The target is the bacterial UPF0310 protein AMK43_10190.

Target sequence: MKYWMGTVSKEHVMIGVEGNFCQLCHGKSTPLKRMKKGDILIYYSPKISLNSDVKFQEITAIGKIKDENVYQFQMTENFIPYRRDVDYLKLNGKCTINELRNHPEWIKYAKQLRYGHFEISEDFFRFIYDLMK

Starting antibody Fv, numbered sequentially along each chain: VH: EVQLVQSGAEVKKPGESLKISCKGSGYNFKFFSTGWVRQMPGKGLEWMGIILPILDLTRYSPSFQGQVTISADKSITTAYLQWSSLKASDTAMYYCARTVPYIPFDYWGQGTLVTVSS VL: DIVMTQTPLSSPVTLGQPASISCRSSQSVEDDDGMNFLSWLQQRPGQPPRLLIYDASKRLSGVPDRFSGSGAGTDFTLKISRVEAEDVGVYYCMQLLKEPFTFGGGTKVEIK

Structure prediction before any mutation:
């Protein structure tokens, strides 16, 4: 079982939560294919929307990869991103950048946010989950 | 077939209220943002704001913040632009447009002409 | 706010000849991933705007290949390789990197 972080605006995370899917890295297949059924995906949202300067800087969702199926979904005639289905957890707590900075691994992961999808440690996942459960 | 169909032209007096509509069809309306654009007579285009209906998430251009209200009704796939008190300077053509990630304003409504005169 | 400046204001063109429209932004509209949040719209007389080009150079499905976009950062160009009668109208550039989204002042293309 592996633990992953995706960097996605709050707006786009919530669309995926409503539809029980994930999209990563502008709709690419590669980041989806490297995850396995049962892996954990955590979303960090630096901004509320892709086109907004309004910072958000929070963990916005946690989910489990539901199956091995990576599929294309036609959103429009010109935008056909890859998706993977996710079982999202019901969350009752909050984890902001202020909490994330309290974990010693954050400085390492903060440098990786621009890549859009990367592996994190189980310890970092548990720290986040304990705040958001 | 994706369509955005706007309500008809309006002739109003200063101080009156108005709510114009933009009905989207041929796509899953609540998962797409709808933006509003003003074009004053003989002028260019101005972005007014945008709404994502599934989250009820609305953002405004600073020039229009507090001047208009943008809303949506997911059950009838319709976005709205509303004034509580019209001014003569609100005389313009108003367009709605659909937005998707990375491809903004890919479909436009036909426009609603609003004329505000004494 | 990011100011978008278009030149020329008017472009009278002989049918079948090329047209070139310039758009300059007051700051870069390129994000950290190298995407240029720059679109080109066409507004024919009496019609709503129509999206032609997004991401500076990508044609929307159904847009003729005589339309091409180029540029990056702050300087962008829309070219029409061979102007046809149906290309008459006003062309706008638009940036979508930062709210408020802003438009250029428009360029009127007309047959002379």
């Amino acid at each position: 079982m592996k633990y992953w972080m995706g960097t996605v605006s709050k707006e786009h995370v919530m669309i995926g939560v409503e539809g029980n899917f994930c999209q990563l890295c502008h709709g690419k297949s590669t980041p989806l294919k490297r995850m396995k059924k049962g892996d954990i995906l955590i979303y960090y949202s630096p901004k509320i929307s892709l086109n907004s300067d309004v910072k958000f800087q929070e963990i916005t969702a946690i989910g489990k990869i539901k199956d091995e199926n990576v599929y294309q979904f036609q959103m429009t005639e010109n935008f056909i991103p890859y998706r993977r289905d996710v079982d999202y957890l019901k969350l009752n707590g909050k984890c902001t950048i202020n909490e994330l900075r309290n974990h010693p691994e954050w400085i390492k992961y903060a440098k990786q946010l621009r890549y859009g999808h990367f592996e994190i440690s189980e310890d970092f996942f548990r720290f986040i989950y304990d705040l958001m459960k | 077939e994706v369509q955005l169909v706007q309500s008809g032209a309006e002739v109003k007096k200063p101080g009156e209220s108005l709510k114009i509509s933009c009905k989207g069809s041929g796509y899953n309306f609540k998962f797409f943002s709808t933006g509003w654009v003003r074009q004053m007579p003989g002028k260019g285009l101005e972005w007014m704001g945008i709404i994502l209906p599934i989250l009820d998430l609305t953002r405004y251009s600073p020039s229009f913040q507090g001047q208009v209200t943008i809303s949506a009704d997911k059950s009838i796939t319709t976005a709205y632009l509303q004034w509580s008190s019209l001014k003569a300077s609100d005389t313009a053509m108003y367009y709605c447009a659909r937005t998707v990630p990375y491809i903004p304003f890919d479909y436009w409504g036909q426009g609603t002409l609003v004329t505000v005169s004494s | 706010d990011i100011v978008m400046t278009q030149t020329p204001l008017s472009s009278p063109v002989t049918l079948g000849q090329p047209a070139s429209i310039s758009c300059r932004s007051s700051q870069s509209v390129e994000d950290d991933d190298g995407m240029n949040f720059l679109s080109w719209l066409q507004q024919r007389p009496g019609q709503p705007p129509r999206l032609l080009i997004y991401d500076a150079s990508k044609r929307l499905s159904g847009v003729p290949d005589r339309f091409s976009g180029s540029g990056a950062g702050t300087d962008f160009t829309l070219k029409i390789s061979r102007v046809e009668a149906e290309d008459v109208g006003v062309y706008y550039c638009m940036q979508l990197l930062k709210e408020p989204f802003t438009f250029g002042g428009g360029t009127k293309v007309e047959i002379k």

All structures and binding outcomes here were predicted by computer, not measured.

## Variant 1

Heavy-chain leucine 55 was changed to tyrosine, leucine 57 to glutamate and aspartate 106 to glutamate. Predicted affinity fell sharply. Both leucines had rested against target Glu11, while Asp106 had grazed target Thr76. No reliable complex emerged, so repulsion between the new Glu57 and target Glu11 is only a possible cause.

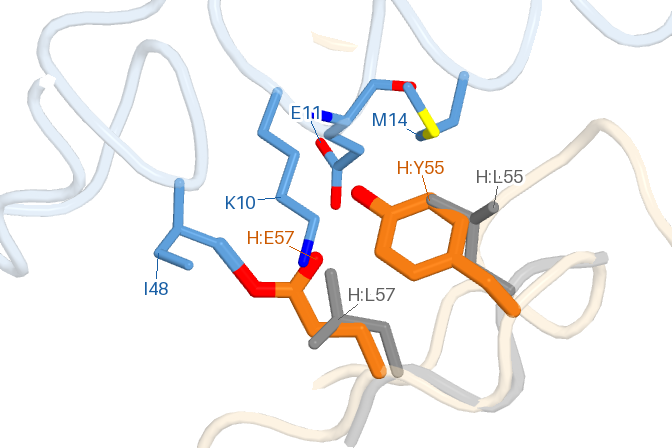
Heavy-chain leucine 55 to tyrosine and leucine 57 to glutamate near target Glu11, Met14 and Ile48, with old side chains gray, new ones orange and target residues blue. Only one of the repeated predictions is pictured each time, with dashes for its possible hydrogen bonds; some don't hold up in repeat predictions, and the text doesn't count them.

## Variant 2

Changing heavy-chain phenylalanine 32 to tyrosine and light-chain aspartate 33 to tyrosine weakened the modelled interaction. Phe32 had contacted target Thr76, and Asp33 had hydrogen-bonded to target His26. Neither tyrosine could be placed reliably, but a bulky ring may have been unable to reproduce the carboxylate's bond.

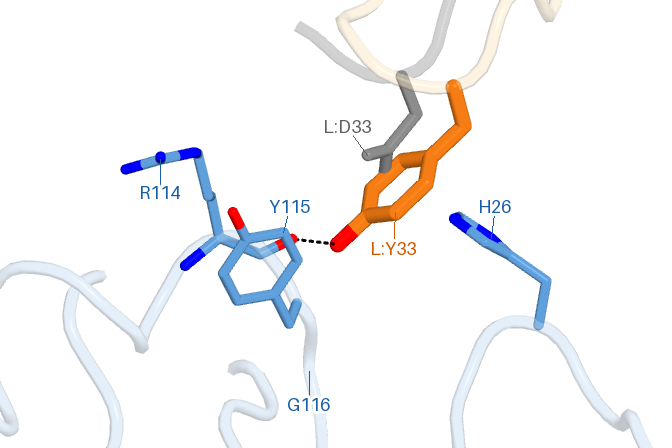
Light-chain aspartate 33 to tyrosine, near target His26 and Tyr115.

## Variant 3

Heavy-chain proline 101 to arginine, with light-chain methionine 35 to isoleucine, was computed to be highly unfavorable. Pro101 had nestled against target His12 and Phe79, whereas Met35 had only brushed target His26. The new arrangement was uncertain; a long, charged arginine plausibly fitted poorly beside those rings.

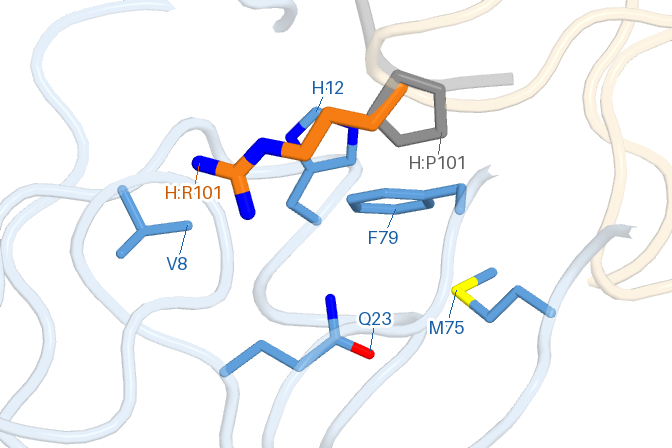
Heavy-chain proline 101 to arginine, near target His12 and Phe79.

## Variant 4

Heavy-chain threonine 99 was changed to asparagine and light-chain leucine 96 to serine. Predicted affinity rose, and both changes were kept. Neither residue at 99 steadily contacted the target, and position 96 retained its backbone hydrogen bond to target Asn51. The benefit may have been indirect: heavy-chain Phe32 gained packing with target Met75, and heavy-chain Val100 with target Phe79.

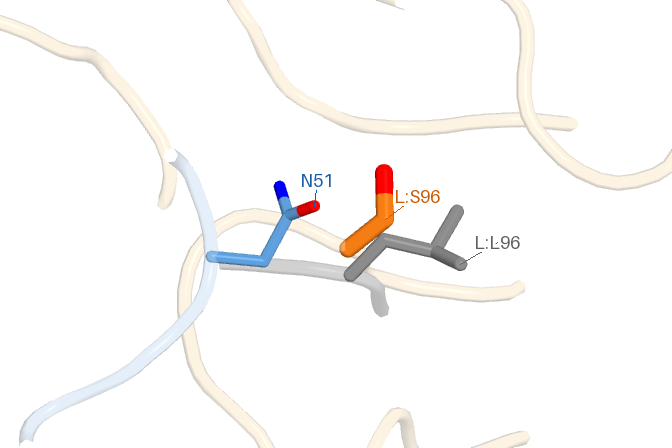
Light-chain leucine 96 to serine, beside target Asn51.

## Variant 5

Light-chain lysine 98 to asparagine and glutamate 99 to threonine had a negative predicted effect against the best design so far. Position 98 remained peripheral. Thr99 preserved the backbone-to-backbone bond with target Asn51 but, perhaps being too short, lost glutamate's packing against target Asn51 and Ser52. Heavy-chain Pro101 also lost its packing with target Phe79.

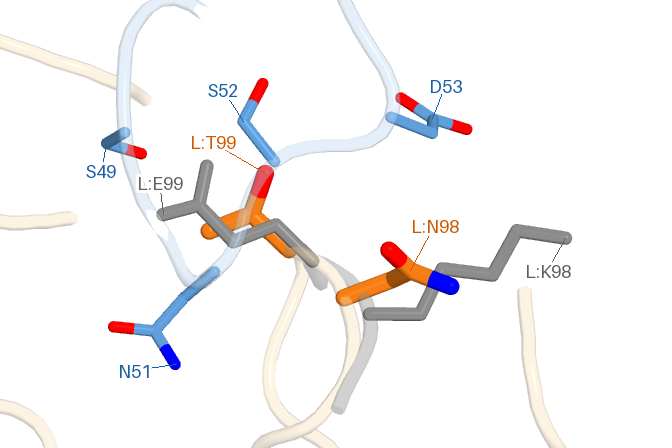
Light-chain lysine 98 to asparagine and glutamate 99 to threonine, near target Asn51, Ser52 and Asp53.

## Variant 6

Changing heavy-chain leucine 55 to serine and threonine 58 to alanine strengthened the modelled interaction, and both were carried forward. Ser55 kept leucine's contacts with target Glu11 and Met14 and added a hydrogen bond to that glutamate. Position 58 had no stable contact either way, while heavy-chain Lys30 gained a salt bridge to target Glu18. Either new polar interaction could have helped.

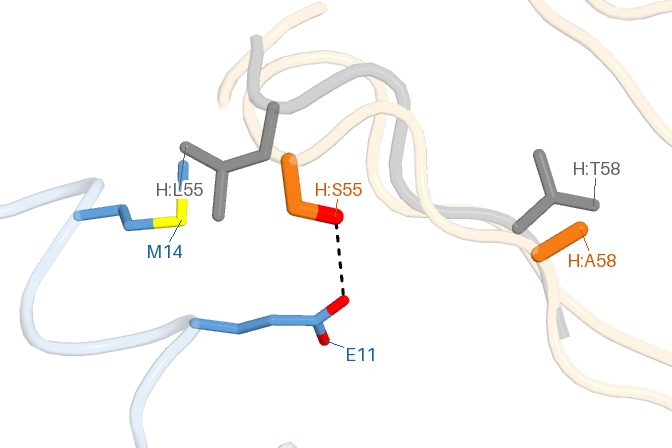
Heavy-chain leucine 55 to serine and threonine 58 to alanine, with target Glu11 and Met14.

## Variant 7

With heavy-chain isoleucine 103 changed to leucine and aspartate 106 to threonine, predicted affinity dropped steeply. Ile103 had lain against target Asn78 and Phe79; Asp106 had scarcely reached target Thr76. Isoleucine's branching may suit that surface, or aspartate may support the loop, but no dependable structure distinguished these explanations.

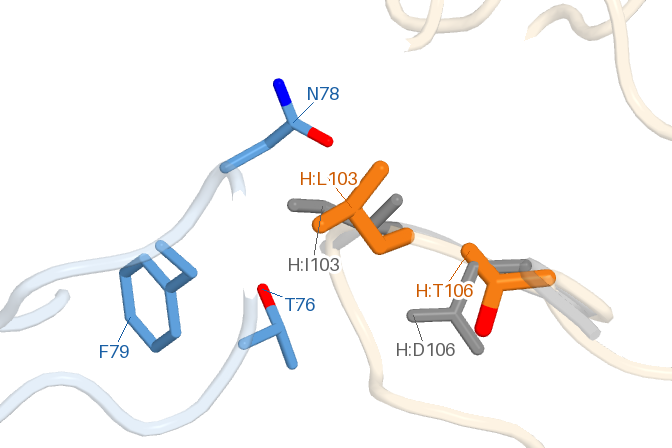
Heavy-chain isoleucine 103 to leucine and aspartate 106 to threonine, near target Thr76, Asn78 and Phe79.

## Variant 8

Light-chain serine 96 to asparagine and leucine 97 to phenylalanine left predicted affinity essentially unchanged and were not kept. The backbone bond from position 96 to target Asn51 survived another side-chain replacement, and position 97 stayed marginal, which may explain the tolerance.

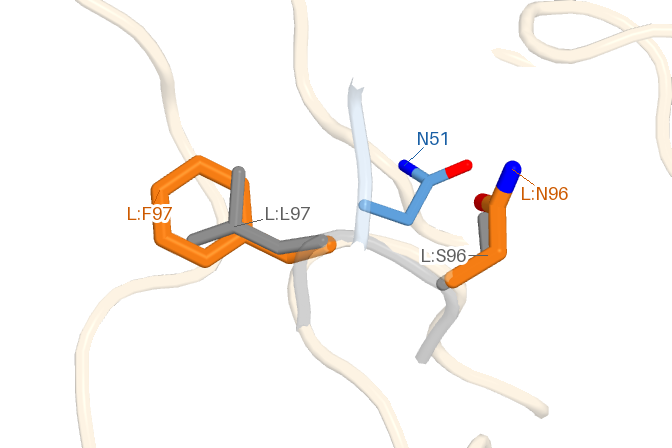
Light-chain serine 96 to asparagine and leucine 97 to phenylalanine, beside target Asn51.

## Variant 9

This variant combined heavy-chain serine 55 to leucine with light-chain leucine 60 to phenylalanine and leucine 97 to methionine. The modelled interaction got weaker. Position 55 lost its hydrogen bond to target Glu11, position 60 still met target Asn78, and position 97 remained peripheral. The lost bond was the clearest difference, but its effect was not isolated.

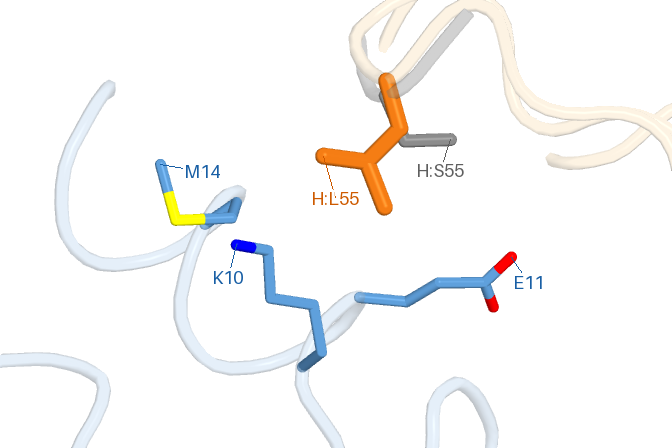
Heavy-chain serine 55 to leucine, near target Lys10, Glu11 and Met14.

## Variant 10

Heavy-chain phenylalanine 31 to arginine, serine 55 to glycine and aspartate 106 to tyrosine had a strongly negative predicted effect. They removed a ring lying against target Ile15 and Glu18, a hydroxyl beside target Glu11, and a carboxylate near target Thr76. With no trustworthy complex, the cause remained unresolved.

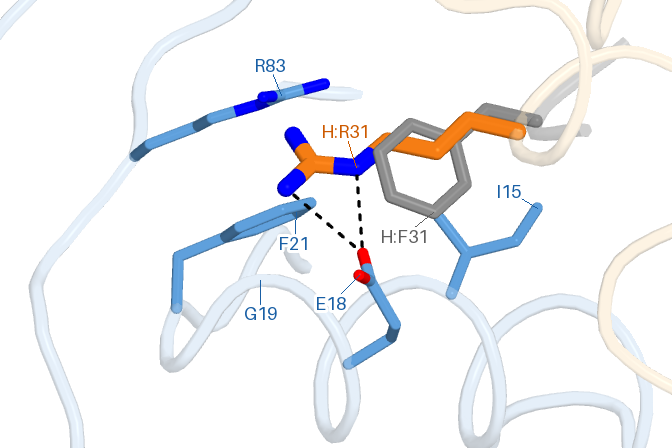
Heavy-chain phenylalanine 31 to arginine, near target Ile15 and Glu18.

## Variant 11

Heavy-chain phenylalanine 32 to leucine, with light-chain methionine 35 to aspartate, was computed to be unfavorable. Leucine only skimmed target Met75 and Thr76, where the larger ring had packed, and light-chain Phe37 lost its packing with target Leu50. A new hydrogen bond from Asp35 to target His26 apparently did not compensate.

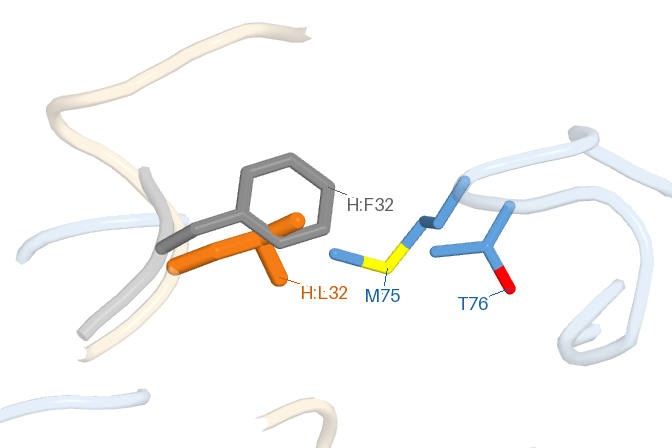
Heavy-chain phenylalanine 32 to leucine, beside target Met75 and Thr76.

## Variant 12

This variant combined heavy-chain proline 53 to valine and serine 55 to leucine with light-chain methionine 35 to leucine. Predicted affinity rose, and all three were retained. Leu35 settled against target His26, which methionine had only brushed. Leu55 gave up serine's hydrogen bond but added packing with target Lys10.

Position 53 still made no steady contact, although neighboring heavy-chain Ile54 now reached target Glu11. Added packing may have outweighed lost polar bonds, including those from heavy-chain Arg59 to target Glu11 and Ser49. Since Leu55 also appeared in variant 9, the accompanying changes evidently mattered.

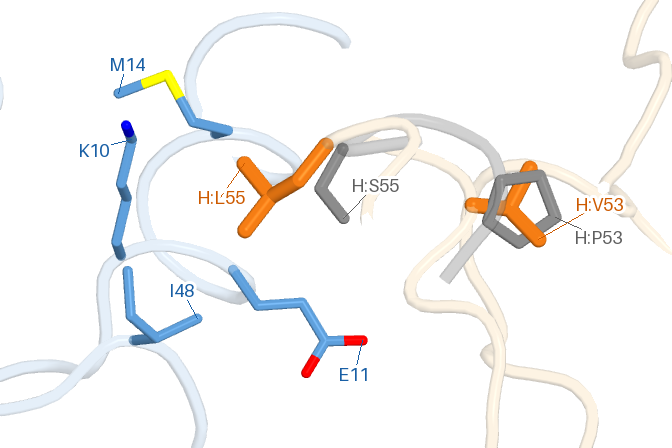
Heavy-chain serine 55 to leucine and proline 53 to valine, with target Lys10, Glu11 and Met14.

## Variant 13

Heavy-chain serine 33 to histidine and proline 101 to asparagine, plus light-chain leucine 60 to histidine, made the modelled interaction much weaker. His33 and Asn101 gained hydrogen bonds to target Glu11 and His12, respectively. However, position 101 no longer packed against target Phe79, and position 60 loosened from target Asn78, suggesting that close fit mattered more than added bonds.

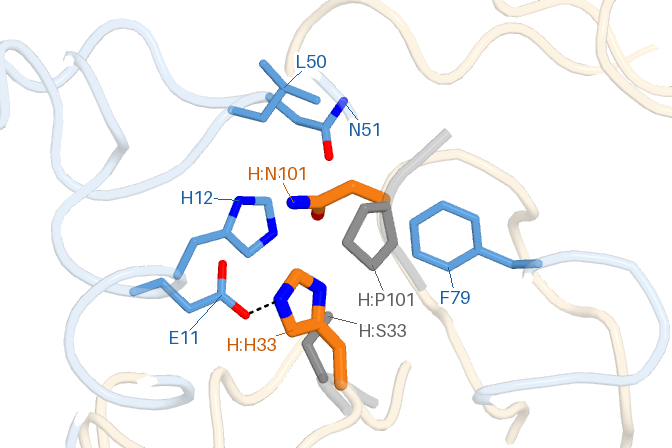
Heavy-chain proline 101 to asparagine and serine 33 to histidine, near target Glu11, His12 and Phe79.

## Variant 14

Heavy-chain phenylalanine 31 was changed to leucine and serine 33 to lysine, alongside light-chain arginine 59 to threonine. Predicted affinity fell greatly. Lys33 formed a salt bridge with target Glu11, and light-chain position 59 stayed marginal. Yet heavy-chain positions 31 and 54 lost packing with target Glu18, as did heavy-chain Phe32 with target Met75. The smaller leucine, or crowding by lysine, may have been responsible.

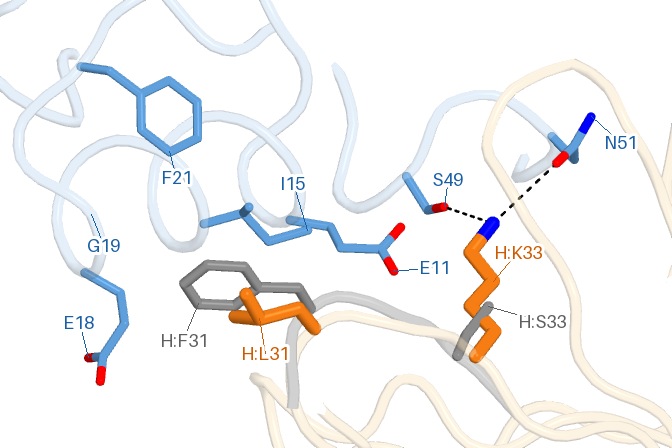
Heavy-chain phenylalanine 31 to leucine and serine 33 to lysine, near target Glu11, Ile15 and Glu18.

## Variant 15

For heavy-chain phenylalanine 32 to tyrosine, with light-chain leucine 60 to serine and leucine 97 to histidine, the predicted effect was negative. Tyr32 exchanged packing against target Met75 and Thr76 for a hydrogen bond to that methionine's backbone. The small Ser60 hardly reached target Asn78, and position 97 stayed peripheral. Lost packing was again a plausible cause.

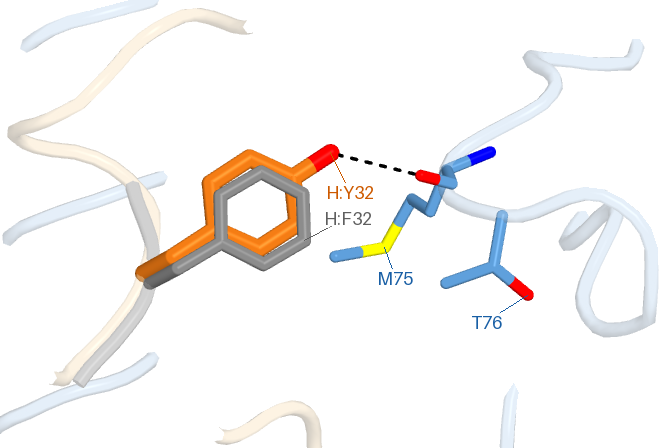
Heavy-chain phenylalanine 32 to tyrosine, beside target Met75 and Thr76.

## The final design

Variant 12 was the best overall, with predicted affinity far above the start. It differed by heavy-chain Val53, Ala58 and Asn99 and light-chain Leu35 and Ser96.

Final sequence: VH: EVQLVQSGAEVKKPGESLKISCKGSGYNFKFFSTGWVRQMPGKGLEWMGIILVILDLARYSPSFQGQVTISADKSITTAYLQWSSLKASDTAMYYCARNVPYIPFDYWGQGTLVTVSS VL: DIVMTQTPLSSPVTLGQPASISCRSSQSVEDDDGLNFLSWLQQRPGQPPRLLIYDASKRLSGVPDRFSGSGAGTDFTLKISRVEAEDVGVYYCMQSLKEPFTFGGGTKVEIK

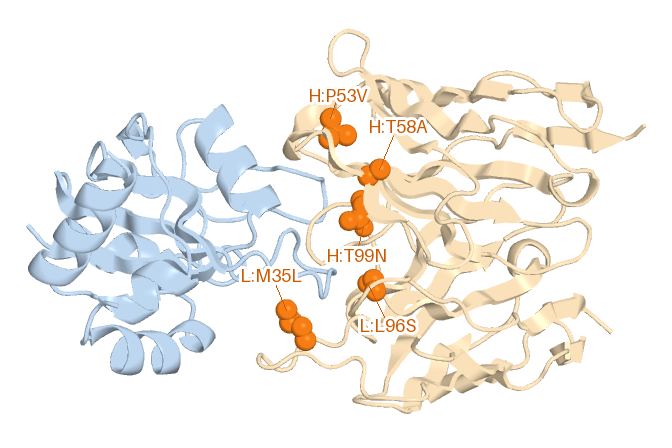
The final complex, with the target pale blue, the binder pale orange and side chains differing from the start as orange spheres.

## What this target wants

The predictions favored closely fitting, mostly nonpolar side chains. On the heavy chain, these were aromatic Phe31 against target Ile15 and Glu18, Phe32 against target Met75 and Thr76, and compact Pro101 and branched Ile103 around target Phe79. Heavy-chain Tyr102, never varied, spanned target His26, Leu50 and Phe79, while position 55 accepted leucine or serine depending on context.

On the light chain, they favored hydrogen-bonding Asp33 and nonpolar Leu35 at target His26, Leu60 at target Asn78, and backbone bonds from Ser96 and Glu99 to target Asn51.

They disfavored trading packing for polar bonds, enlarging heavy-chain Ser33 and replacing heavy-chain Asp106. Every variant combined changes, so these individual preferences remain inferences.